The target is shikimate kinase from Corynebacterium, an enzyme of the pathway leading to aromatic amino acids. The site addressed by the binder, a nanobody, spans several helices and their adjoining loops, and mixes hydrophobic side chains with charged ones. Nothing here has been assayed: all structures and effects on binding are model predictions.

Target sequence: MSYQSLIYLVGPPGAGKTTIGRRLASALSTTFIDTDERLAHSFGMPCGEIIRTRGLAEFRQAEAEVIRNTLAETGIVSLGGGAVETPAVRDMLREHTVVWLDVSPAEGVRRTSGDTNRPLLAADDPLARYIALRESRTPLYSDLCDMRVRTDQCSPQQAVAKILNWCEDHPDTHPPTTNPEALEHGETVF

Starting binder sequence: EVQLVESGGGTVQPGGSLRLSCEVSGTIFDSLFLGWDRQAPGKQRELVATILHDGRTVYADSVKGRFAISRDKDKNTVYLEMNNLKPEDTAVYYCDVWNPYSPEPLRAESWGQGTQVTVSS

The predicted pose of the binder on its target:
Amino acid sequence: MSYQSLIYLVGPPGAGKTTIGRRLASALSTTFIDTDERLAHSFGMPCGEIIRTRGLAEFRQAEAEVIRNTLAETGIVSLGGGAVETPAVRDMLREHTVVWLDVSPAEGVRRTSGDTNRPLLAADDPLARYIALRESRTPLYSDLCDMRVRTDQCSPQQAVAKILNWCEDHPDTHPPTTNPEALEHGETVF
Amino acid sequence: EVQLVESGGGTVQPGGSLRLSCEVSGTIFDSLFLGWDRQAPGKQRELVATILHDGRTVYADSVKGRFAISRDKDKNTVYLEMNNLKPEDTAVYYCDVWNPYSPEPLRAESWGQGTQVTVSS
Repeated sequence: MSYQSLIYLVGPPGAGKTTIGRRLASALSTTFIDTDERLAHSFGMPCGEIIRTRGLAEFRQAEAEVIRNTLAETGIVSLGGGAVETPAVRDMLREHTVVWLDVSPAEGVRRTSGDTNRPLLAADDPLARYIALRESRTPLYSDLCDMRVRTDQCSPQQAVAKILNWCEDHPDTHPPTTNPEALEHGETVF
Repeated sequence: EVQLVESGGGTVQPGGSLRLSCEVSGTIFDSLFLGWDRQAPGKQRELVATILHDGRTVYADSVKGRFAISRDKDKNTVYLEMNNLKPEDTAVYYCDVWNPYSPEPLRAESWGQGTQVTVSS
């Protein structure tokens, strides 16, 4: 039985990319890769601080490079929620397995906000912000993904089983690639 | 530190129009989400409109088709065009900055002091 050598996880905050990703990596005896953690390590600061101090354009370029490097690896790769907004990222993932992990807005708010004891202030509207974020990216997830899993409608074990069943029915025909066009404008060193 | 200064509020008749402005400083302007919230007396704050870093816009259902959010990067300003105003639009309107990569991605990082909009019936 052959499973995909790379599986990319996309979806909104609280959808379960880390939990499902780690379980899936364990089930397949492979590596779990969190691209946001790689970005934070590379800059020496959290992703939110990178965006605030370096700007979104530099962040998106570094994010795309981290993702590009994963194309030569094997594992379960969790993407930041906004990574699919970059066209180059969508192009890189086109020939690879992409799983959209999704969750209802109410449950997404609970998972994203519920582990702190900080009360919501009157100045916040977390449900509206979650809906805005999720709905702005839903067309991109839908267009890119090979399958969607509602993690608010099943256990983590059931979510992993659904993904494994899909992989079983779709044997890997797209092994990890190297980019054969290293430099577009024919740049030759030496 | 991010600072937000709203202007453009006032009193109008039902069916009237207003344009709110918010000057943003202390951050890289197009790196974060920008938005408008409102709070009517005795009500919870409600997100009215947001513009994403790539220019896509999202609106509350109550204002779709009547309100339009926009931005001008050269002036570091976000706008809210409000048309066909109704008495239920009466509120203090706040400009906000929002970072979905922050530790608290569903909370605004900063708000202005607000500008009053009153629609007299």

Numbering is sequential along each chain rather than by an antibody scheme. Each variant is built on, and compared with, the best design so far, called the incumbent. The starting design is the first incumbent, and substitutions are always in the binder.

The first variant combines L to S at position 52, W to Y at 98 and N to Y at 99; predicted affinity falls far below the incumbent's. In the starting CDR3, W98 lies against target R129, A132 and L133, while N99 hydrogen-bonds to the backbone of target G48. L52 in CDR2 only grazes target S136. The variant cannot be placed reliably, so its contacts offer no explanation.

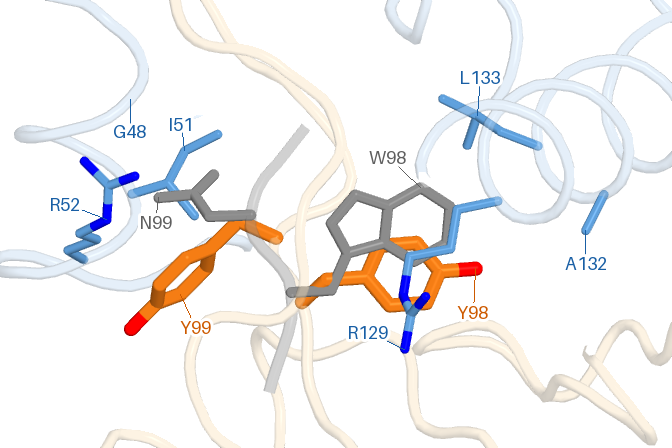
Substitutions at binder positions 98 (W to Y) and 99 (N to Y) near target G48, R129 and L133, with old side chains gray, new ones orange and target residues blue. Dashes in these pictures mark polar contacts in a single prediction; some don't hold up in repeat predictions, and the text doesn't count them.

With I to E at position 28, E to W at 104 and P to T at 105, binding drops sharply, per the model. The replaced residues supplied CDR1 contact with target R54, a CDR3 salt bridge to target R118 and contact with target T112, respectively. Again the binding geometry is uncertain, and no single substitution can be blamed.

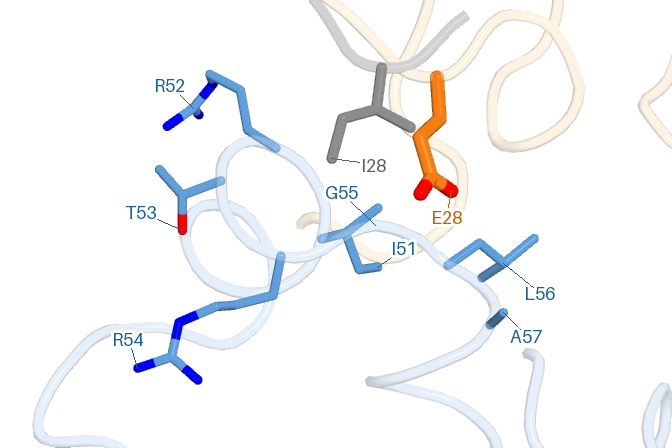
I to E at binder position 28, near target R54 and G55.

The computed verdict on L to A at position 52 with P to A at 100 is greatly reduced binding. Binder A52 has no persistent contact, though A100 in CDR3 still meets target L133. Elsewhere, contacts with target R54 and G55 and a salt bridge to target E85 disappear. Shrinking the side chain and freeing the backbone from proline's ring may unsettle neighboring loops.

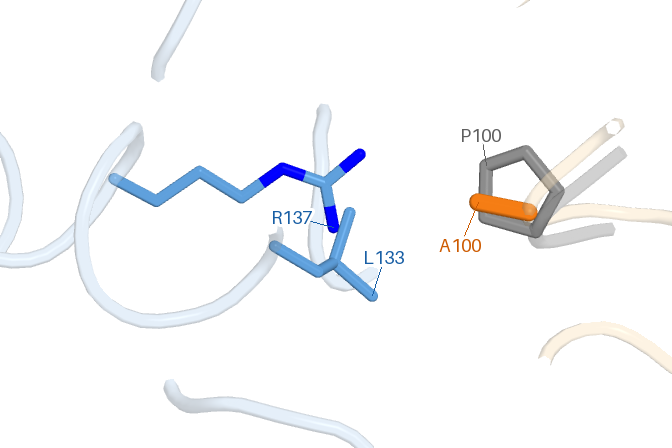
P to A at binder position 100, with target L133 and R137.

Carrying S to T at position 31, W to F at 98 and L to F at 106, the nanobody is probably a weaker binder than the incumbent. Binder T31 in CDR1 keeps its hydrogen bond to the backbone of target L56, but F98 retains only target R129. In CDR3, F106 trades target V109 and T112 for P13 and L133. Framework L47 also loses its backbone hydrogen bond to target D125, suggesting a shifted fit.

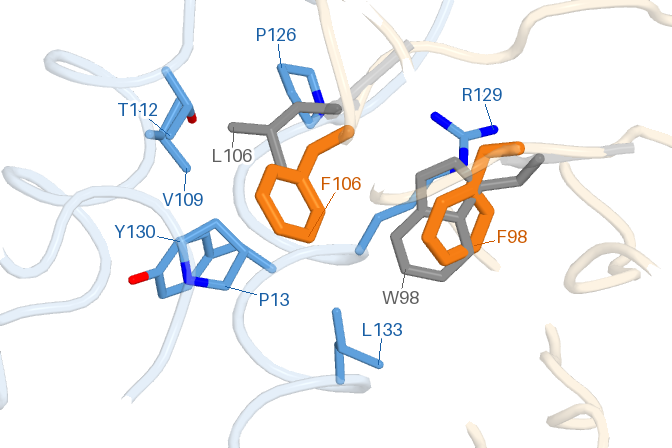
L to F at binder position 106 and W to F at 98, among target T112, R129, Y130 and L133.

R to F at position 56 together with D to N at 96 appears, in the model, favorable to binding. In CDR2, binder F56 gives up arginine's salt bridge to target E85 and rests against target E135 and S136. At the base of CDR3, neutral N96 hydrogen-bonds to target R129 in place of a salt bridge. Exposed ion pairs can be worth little once the cost of displacing water is paid, which may explain why these are dispensable. Both substitutions enter the incumbent.

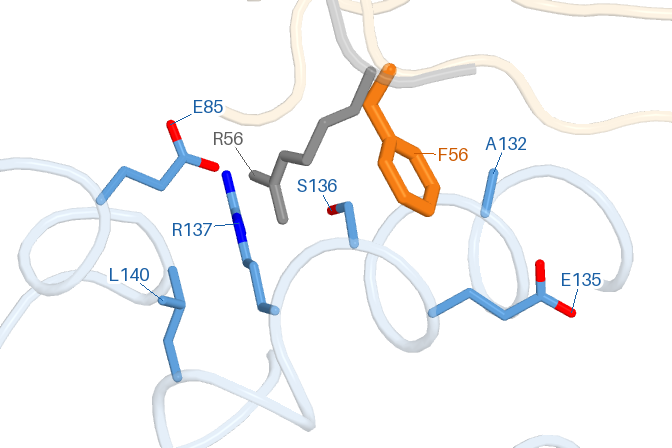
R to F at binder position 56, near target E85, E135 and S136.

For the variant with L to Y at position 32, P to A at 100 and Y to E at 101, predicted engagement fades markedly. In CDR3, binder Y101 sat against target C47, I51, F59 and R60. E101 forms salt bridges with target R60 and R137, but leaves the hydrophobic patch and approaches the like charge of target E85. Binder A100 only brushes the target, and Y32 in CDR1 makes no lasting contact. The new ion pairs seem a poor exchange for the ring.

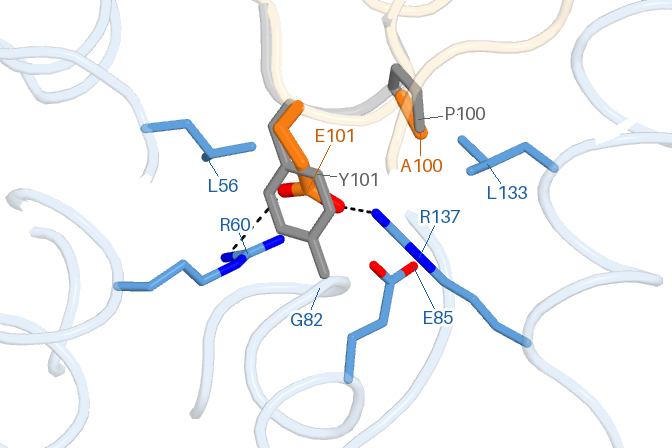
Y to E at binder position 101 and P to A at 100, near target R60, E85 and R137, with the old binder laid onto the new pose.

Another variant combines F to R at position 56, P to A at 100 and E to G at 104; predicted affinity is much lower than the incumbent's. The restored binder R56 contacts target S136 without regaining its salt bridge, and A100 slips off target L133. Binder E104 had no stable contact left to lose, although glycine may make CDR3 more flexible.

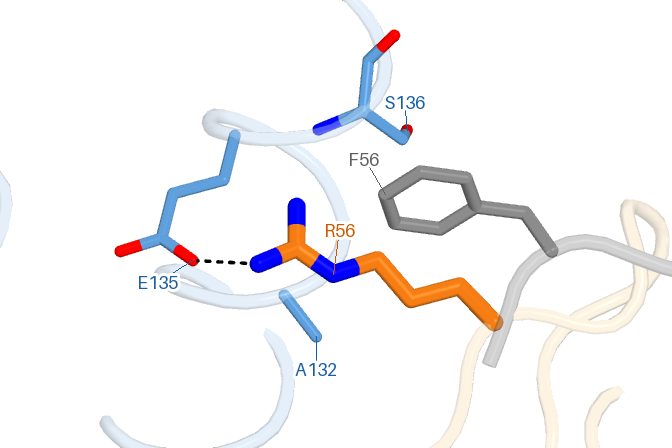
F to R at binder position 56, with target A132, E135 and S136.

With F to T at position 56, L to F at 106 and R to Q at 107, modelled binding drops. Binder T56 appears too short to reach target E135 and S136, and F106 again exchanges target V109 and T112 for P13 and L133. Binder Q107 in CDR3 loses arginine's contact with target L120 and makes only glancing ones of its own.

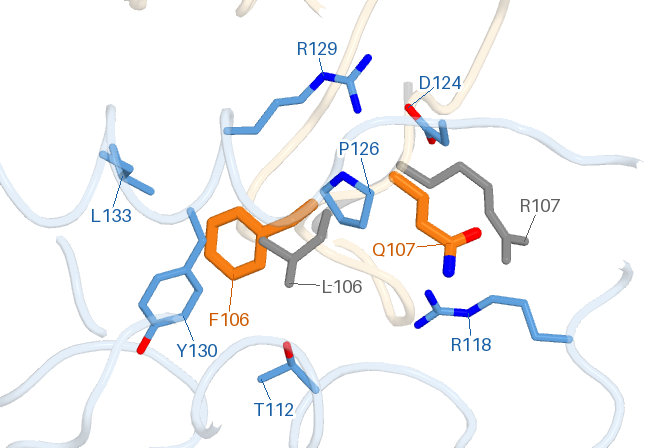
L to F at binder position 106 and R to Q at 107, near target D124, P126 and Y130.

The predicted verdict on P to T at position 100, Y to R at 101 and A to K at 108 is severely reduced binding. No dependable placement emerges. The variant removes the ring that covered target I51 and F59 and adds positive charge to CDR3, which plausibly suits this arginine-rich site poorly.

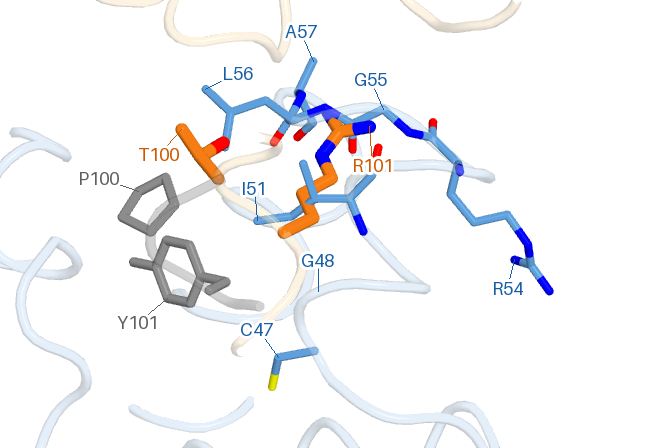
Y to R at binder position 101 and P to T at 100, near target C47, I51 and L56, with the variant laid onto the earlier design's pose.

Carrying I to A at position 28, L to M at 52 and P to E at 100, the nanobody is predicted to bind more strongly than the incumbent. Where leucine only skimmed the surface, the longer, flexible binder M52 settles against target A132, L133 and S136. Binder E100 keeps the contact with target L133 and adds a salt bridge to target R137, so proline itself is not required. These gains may outweigh the loss of target R54 contact at position 28. All three substitutions are carried forward.

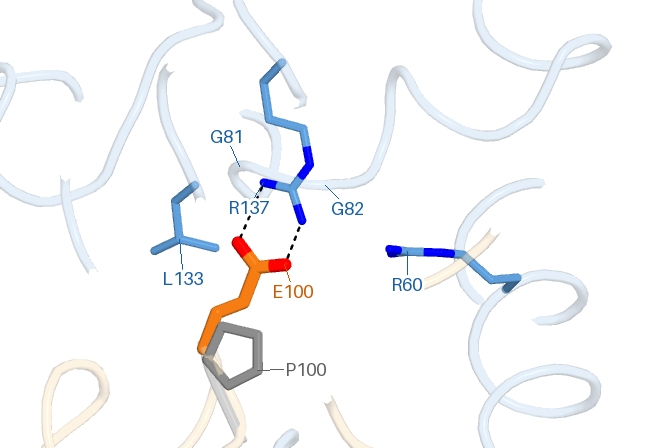
P to E at binder position 100, near target L133 and R137.

In the model, S to G at position 31 with A to S at 108 is strongly unfavorable to binding. Binder G31 loses the hydrogen bond to the backbone of target L56, which binder D30 takes up instead, suggesting that CDR1 shifts. Binder S108 adds hydrogen bonds to target D124 and R129, but W98 withdraws from target A132 and L133. Extra polar contacts do not guarantee a better predicted fit.

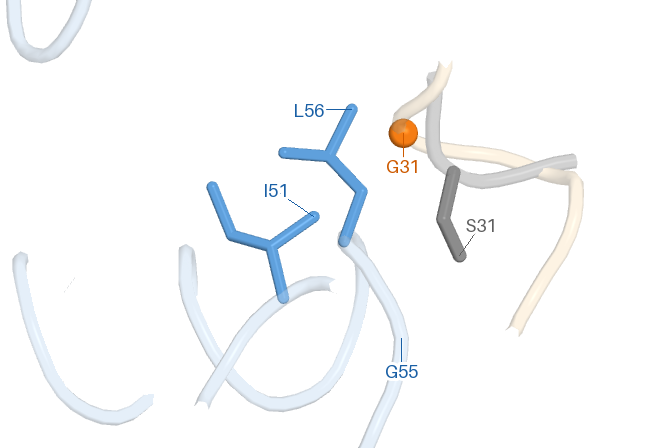
S to G at binder position 31, with target I51, G55 and L56.

With L to V at position 32, M to Q at 52 and L to I at 106, engagement is expected to weaken. Binder Q52 replaces methionine's nonpolar contacts with hydrogen bonds to target S136 and the backbone of A132. Binder I106, branched closer to the backbone than leucine, loses target T112 and R129, while V32 gives up only faint contacts. Poorer nonpolar packing is a plausible cause.

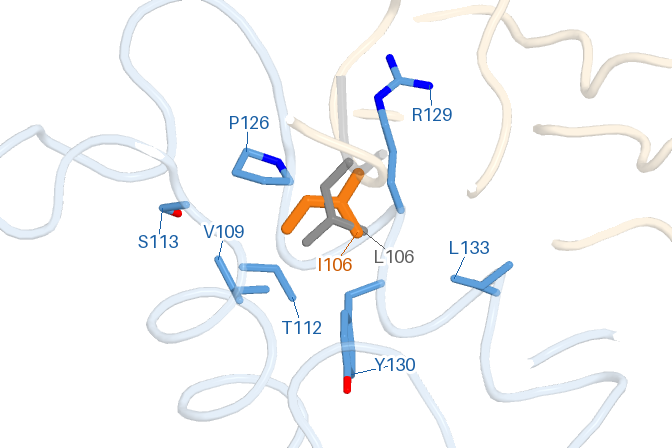
L to I at binder position 106, among target V109, T112, P126 and Y130.

A further variant combines L to G at position 32, W to F at 98 and L to V at 106; computed affinity decreases greatly. Binder V106 reaches only target P126 and Y130, F98 loses target A132, and G32 merely grazes target L56. Binder M52 also lifts off target A132 and L133. With every changed side chain smaller, the interface is probably underfilled.

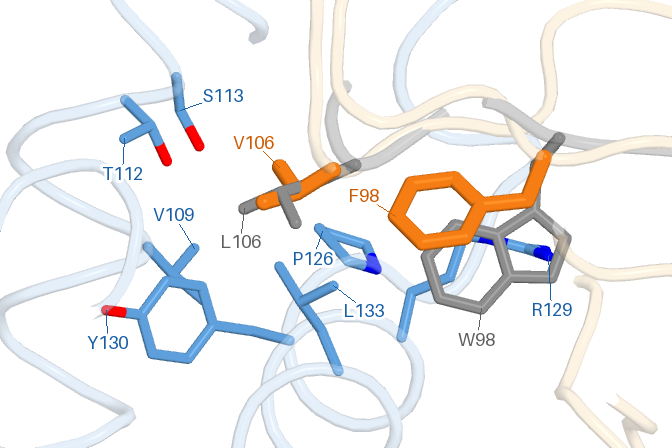
L to V at binder position 106 and W to F at 98, near target P126, R129, Y130 and L133.

With F to L at position 33, W to F at 98 and P to E at 105, binding falls steeply, per the model. In the incumbent, binder F33 and W98 both contact target L133, and P105 meets target T112. Shrinking both aromatic residues may loosen this region, but the variant's position is too uncertain to tell.

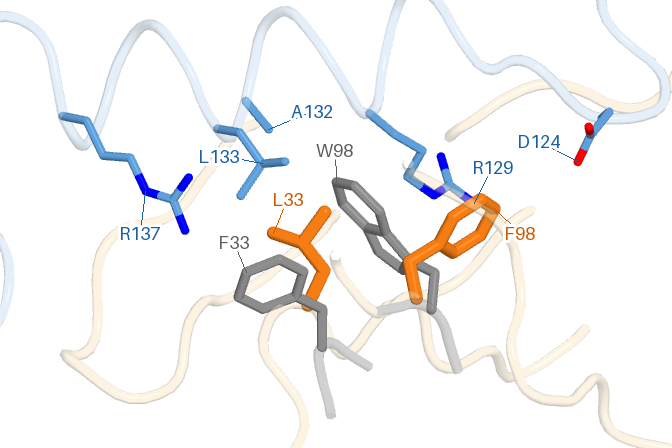
W to F at binder position 98 and F to L at 33, near target R129, A132 and L133.

The computed verdict on A to I at position 28, L to Y at 32 and E to L at 109 is improved binding. Binder I28 and Y32 touch the target only lightly, around R52, R54 and G55, and L109 in CDR3 forfeits a salt bridge to target R52. Binder Y101 and R107 gain contact with target G48 and D124, respectively, while W98 loses target A132 and L133. These contacts do not readily explain the gain. The variant becomes the incumbent.

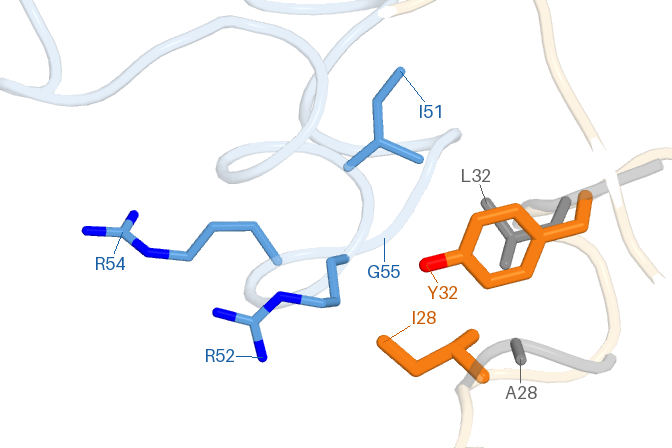
A to I at binder position 28 and L to Y at 32, near target R52, R54 and G55.

Carrying S to H at position 31 and W to D at 98, the nanobody is probably a far weaker binder than the incumbent. The model finds no trustworthy arrangement. Histidine may be too bulky beside the backbone of target L56, and aspartate, despite complementing the charge of target R129, lacks tryptophan's broad surface.

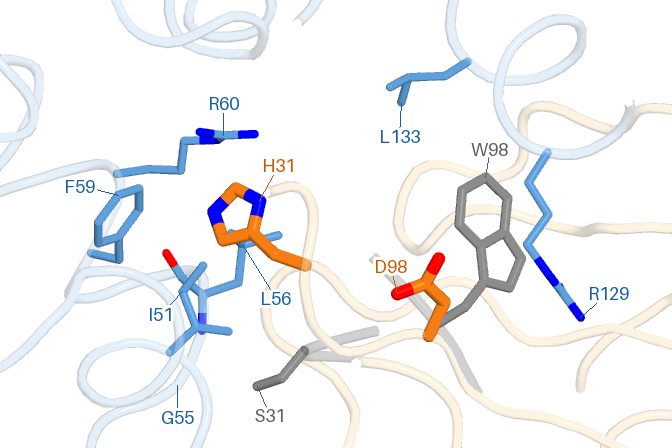
S to H at binder position 31 and W to D at 98, near target L56 and R129, with the variant laid onto the earlier design's pose.

Y to F at position 101 with A to L at 108 is predicted to be highly unfavorable to binding. Binder F101 keeps target C47, G48 and I51 but loses F59, while L108 presses against target A123 and R129. Hydrogen bonds from binder S31 and L47 to target L56 and D125 disappear. The added bulk may displace the binder, although the missing hydroxyl could also contribute.

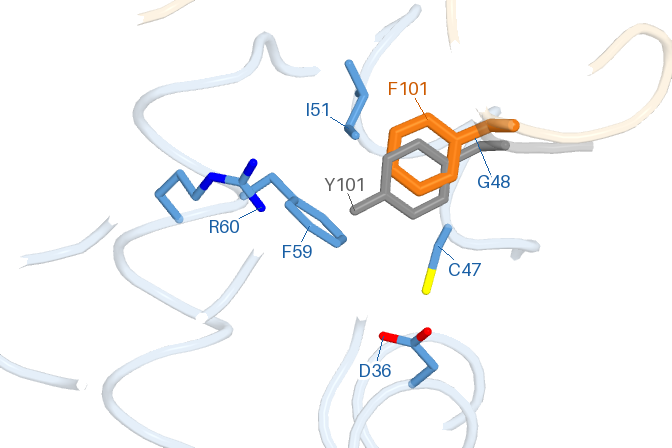
Y to F at binder position 101, among target C47, I51, F59 and R60.

With S to R at position 31, Y to E at 101 and L to W at 106, modelled engagement fades sharply. Binder E101 retains only I51 of the target's hydrophobic patch and lies near target D36, where repulsion is likely. Binder R31 hydrogen-bonds to the backbone of target R52 instead of L56. Binder W106 spreads to target P13, R129 and L133, but the broader contact does not rescue the variant.

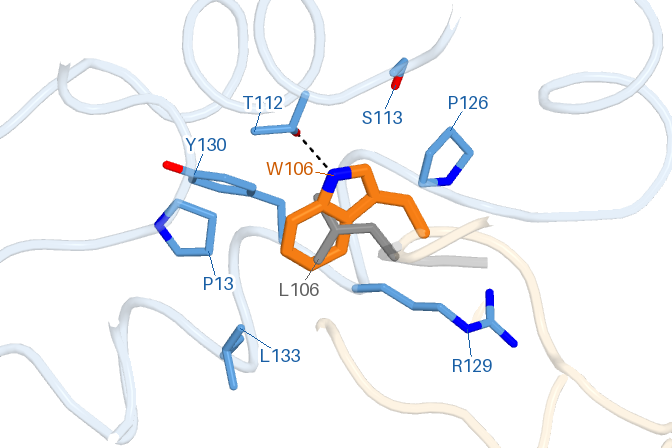
L to W at binder position 106, among target P13, T112, Y130 and L133.

The best design overall is the incumbent carrying Y32, M52, F56, N96, E100 and L109. It is predicted to bind far better than the starting design, with a confidently modelled interface.

Final binder sequence: EVQLVESGGGTVQPGGSLRLSCEVSGTIFDSYFLGWDRQAPGKQRELVATIMHDGFTVYADSVKGRFAISRDKDKNTVYLEMNNLKPEDTAVYYCNVWNEYSPEPLRALSWGQGTQVTVSS

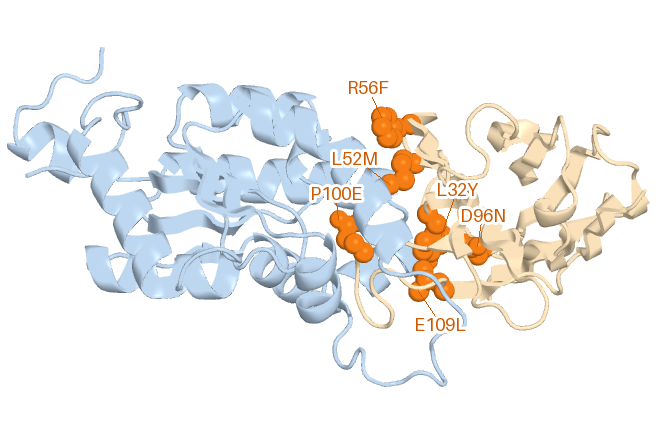
The final complex, with the target pale blue, the binder pale orange and side chains that differ from the start as orange spheres.

Because substitutions were always combined, preferences at single positions are inferences. The predictions favor nonpolar coverage of the target helix running from R129 to R137: binder W98 against R129, F33 and M52 against L133, and an aromatic F56 beside E135 and S136. They also favor tyrosine at binder position 101 on the target's C47, I51 and F59 patch, and leucine at 106 among target T112, P126 and Y130.

Polar contacts are favored in specific places. Binder E100 pairs with target R137, framework D37 and neutral N96 engage target R129, and the small S31 and A108 hydrogen-bond to target L56 and D124. The predictions disfavor variants that put a charge at position 101, shrink W98, put alanine at 52 or 100, replace L106 with aromatic or beta-branched residues, or enlarge positions 31 and 108. Salt bridges to target E85 and R52 appear dispensable, and the model generally favors a well-fitted nonpolar surface over additional polar contacts.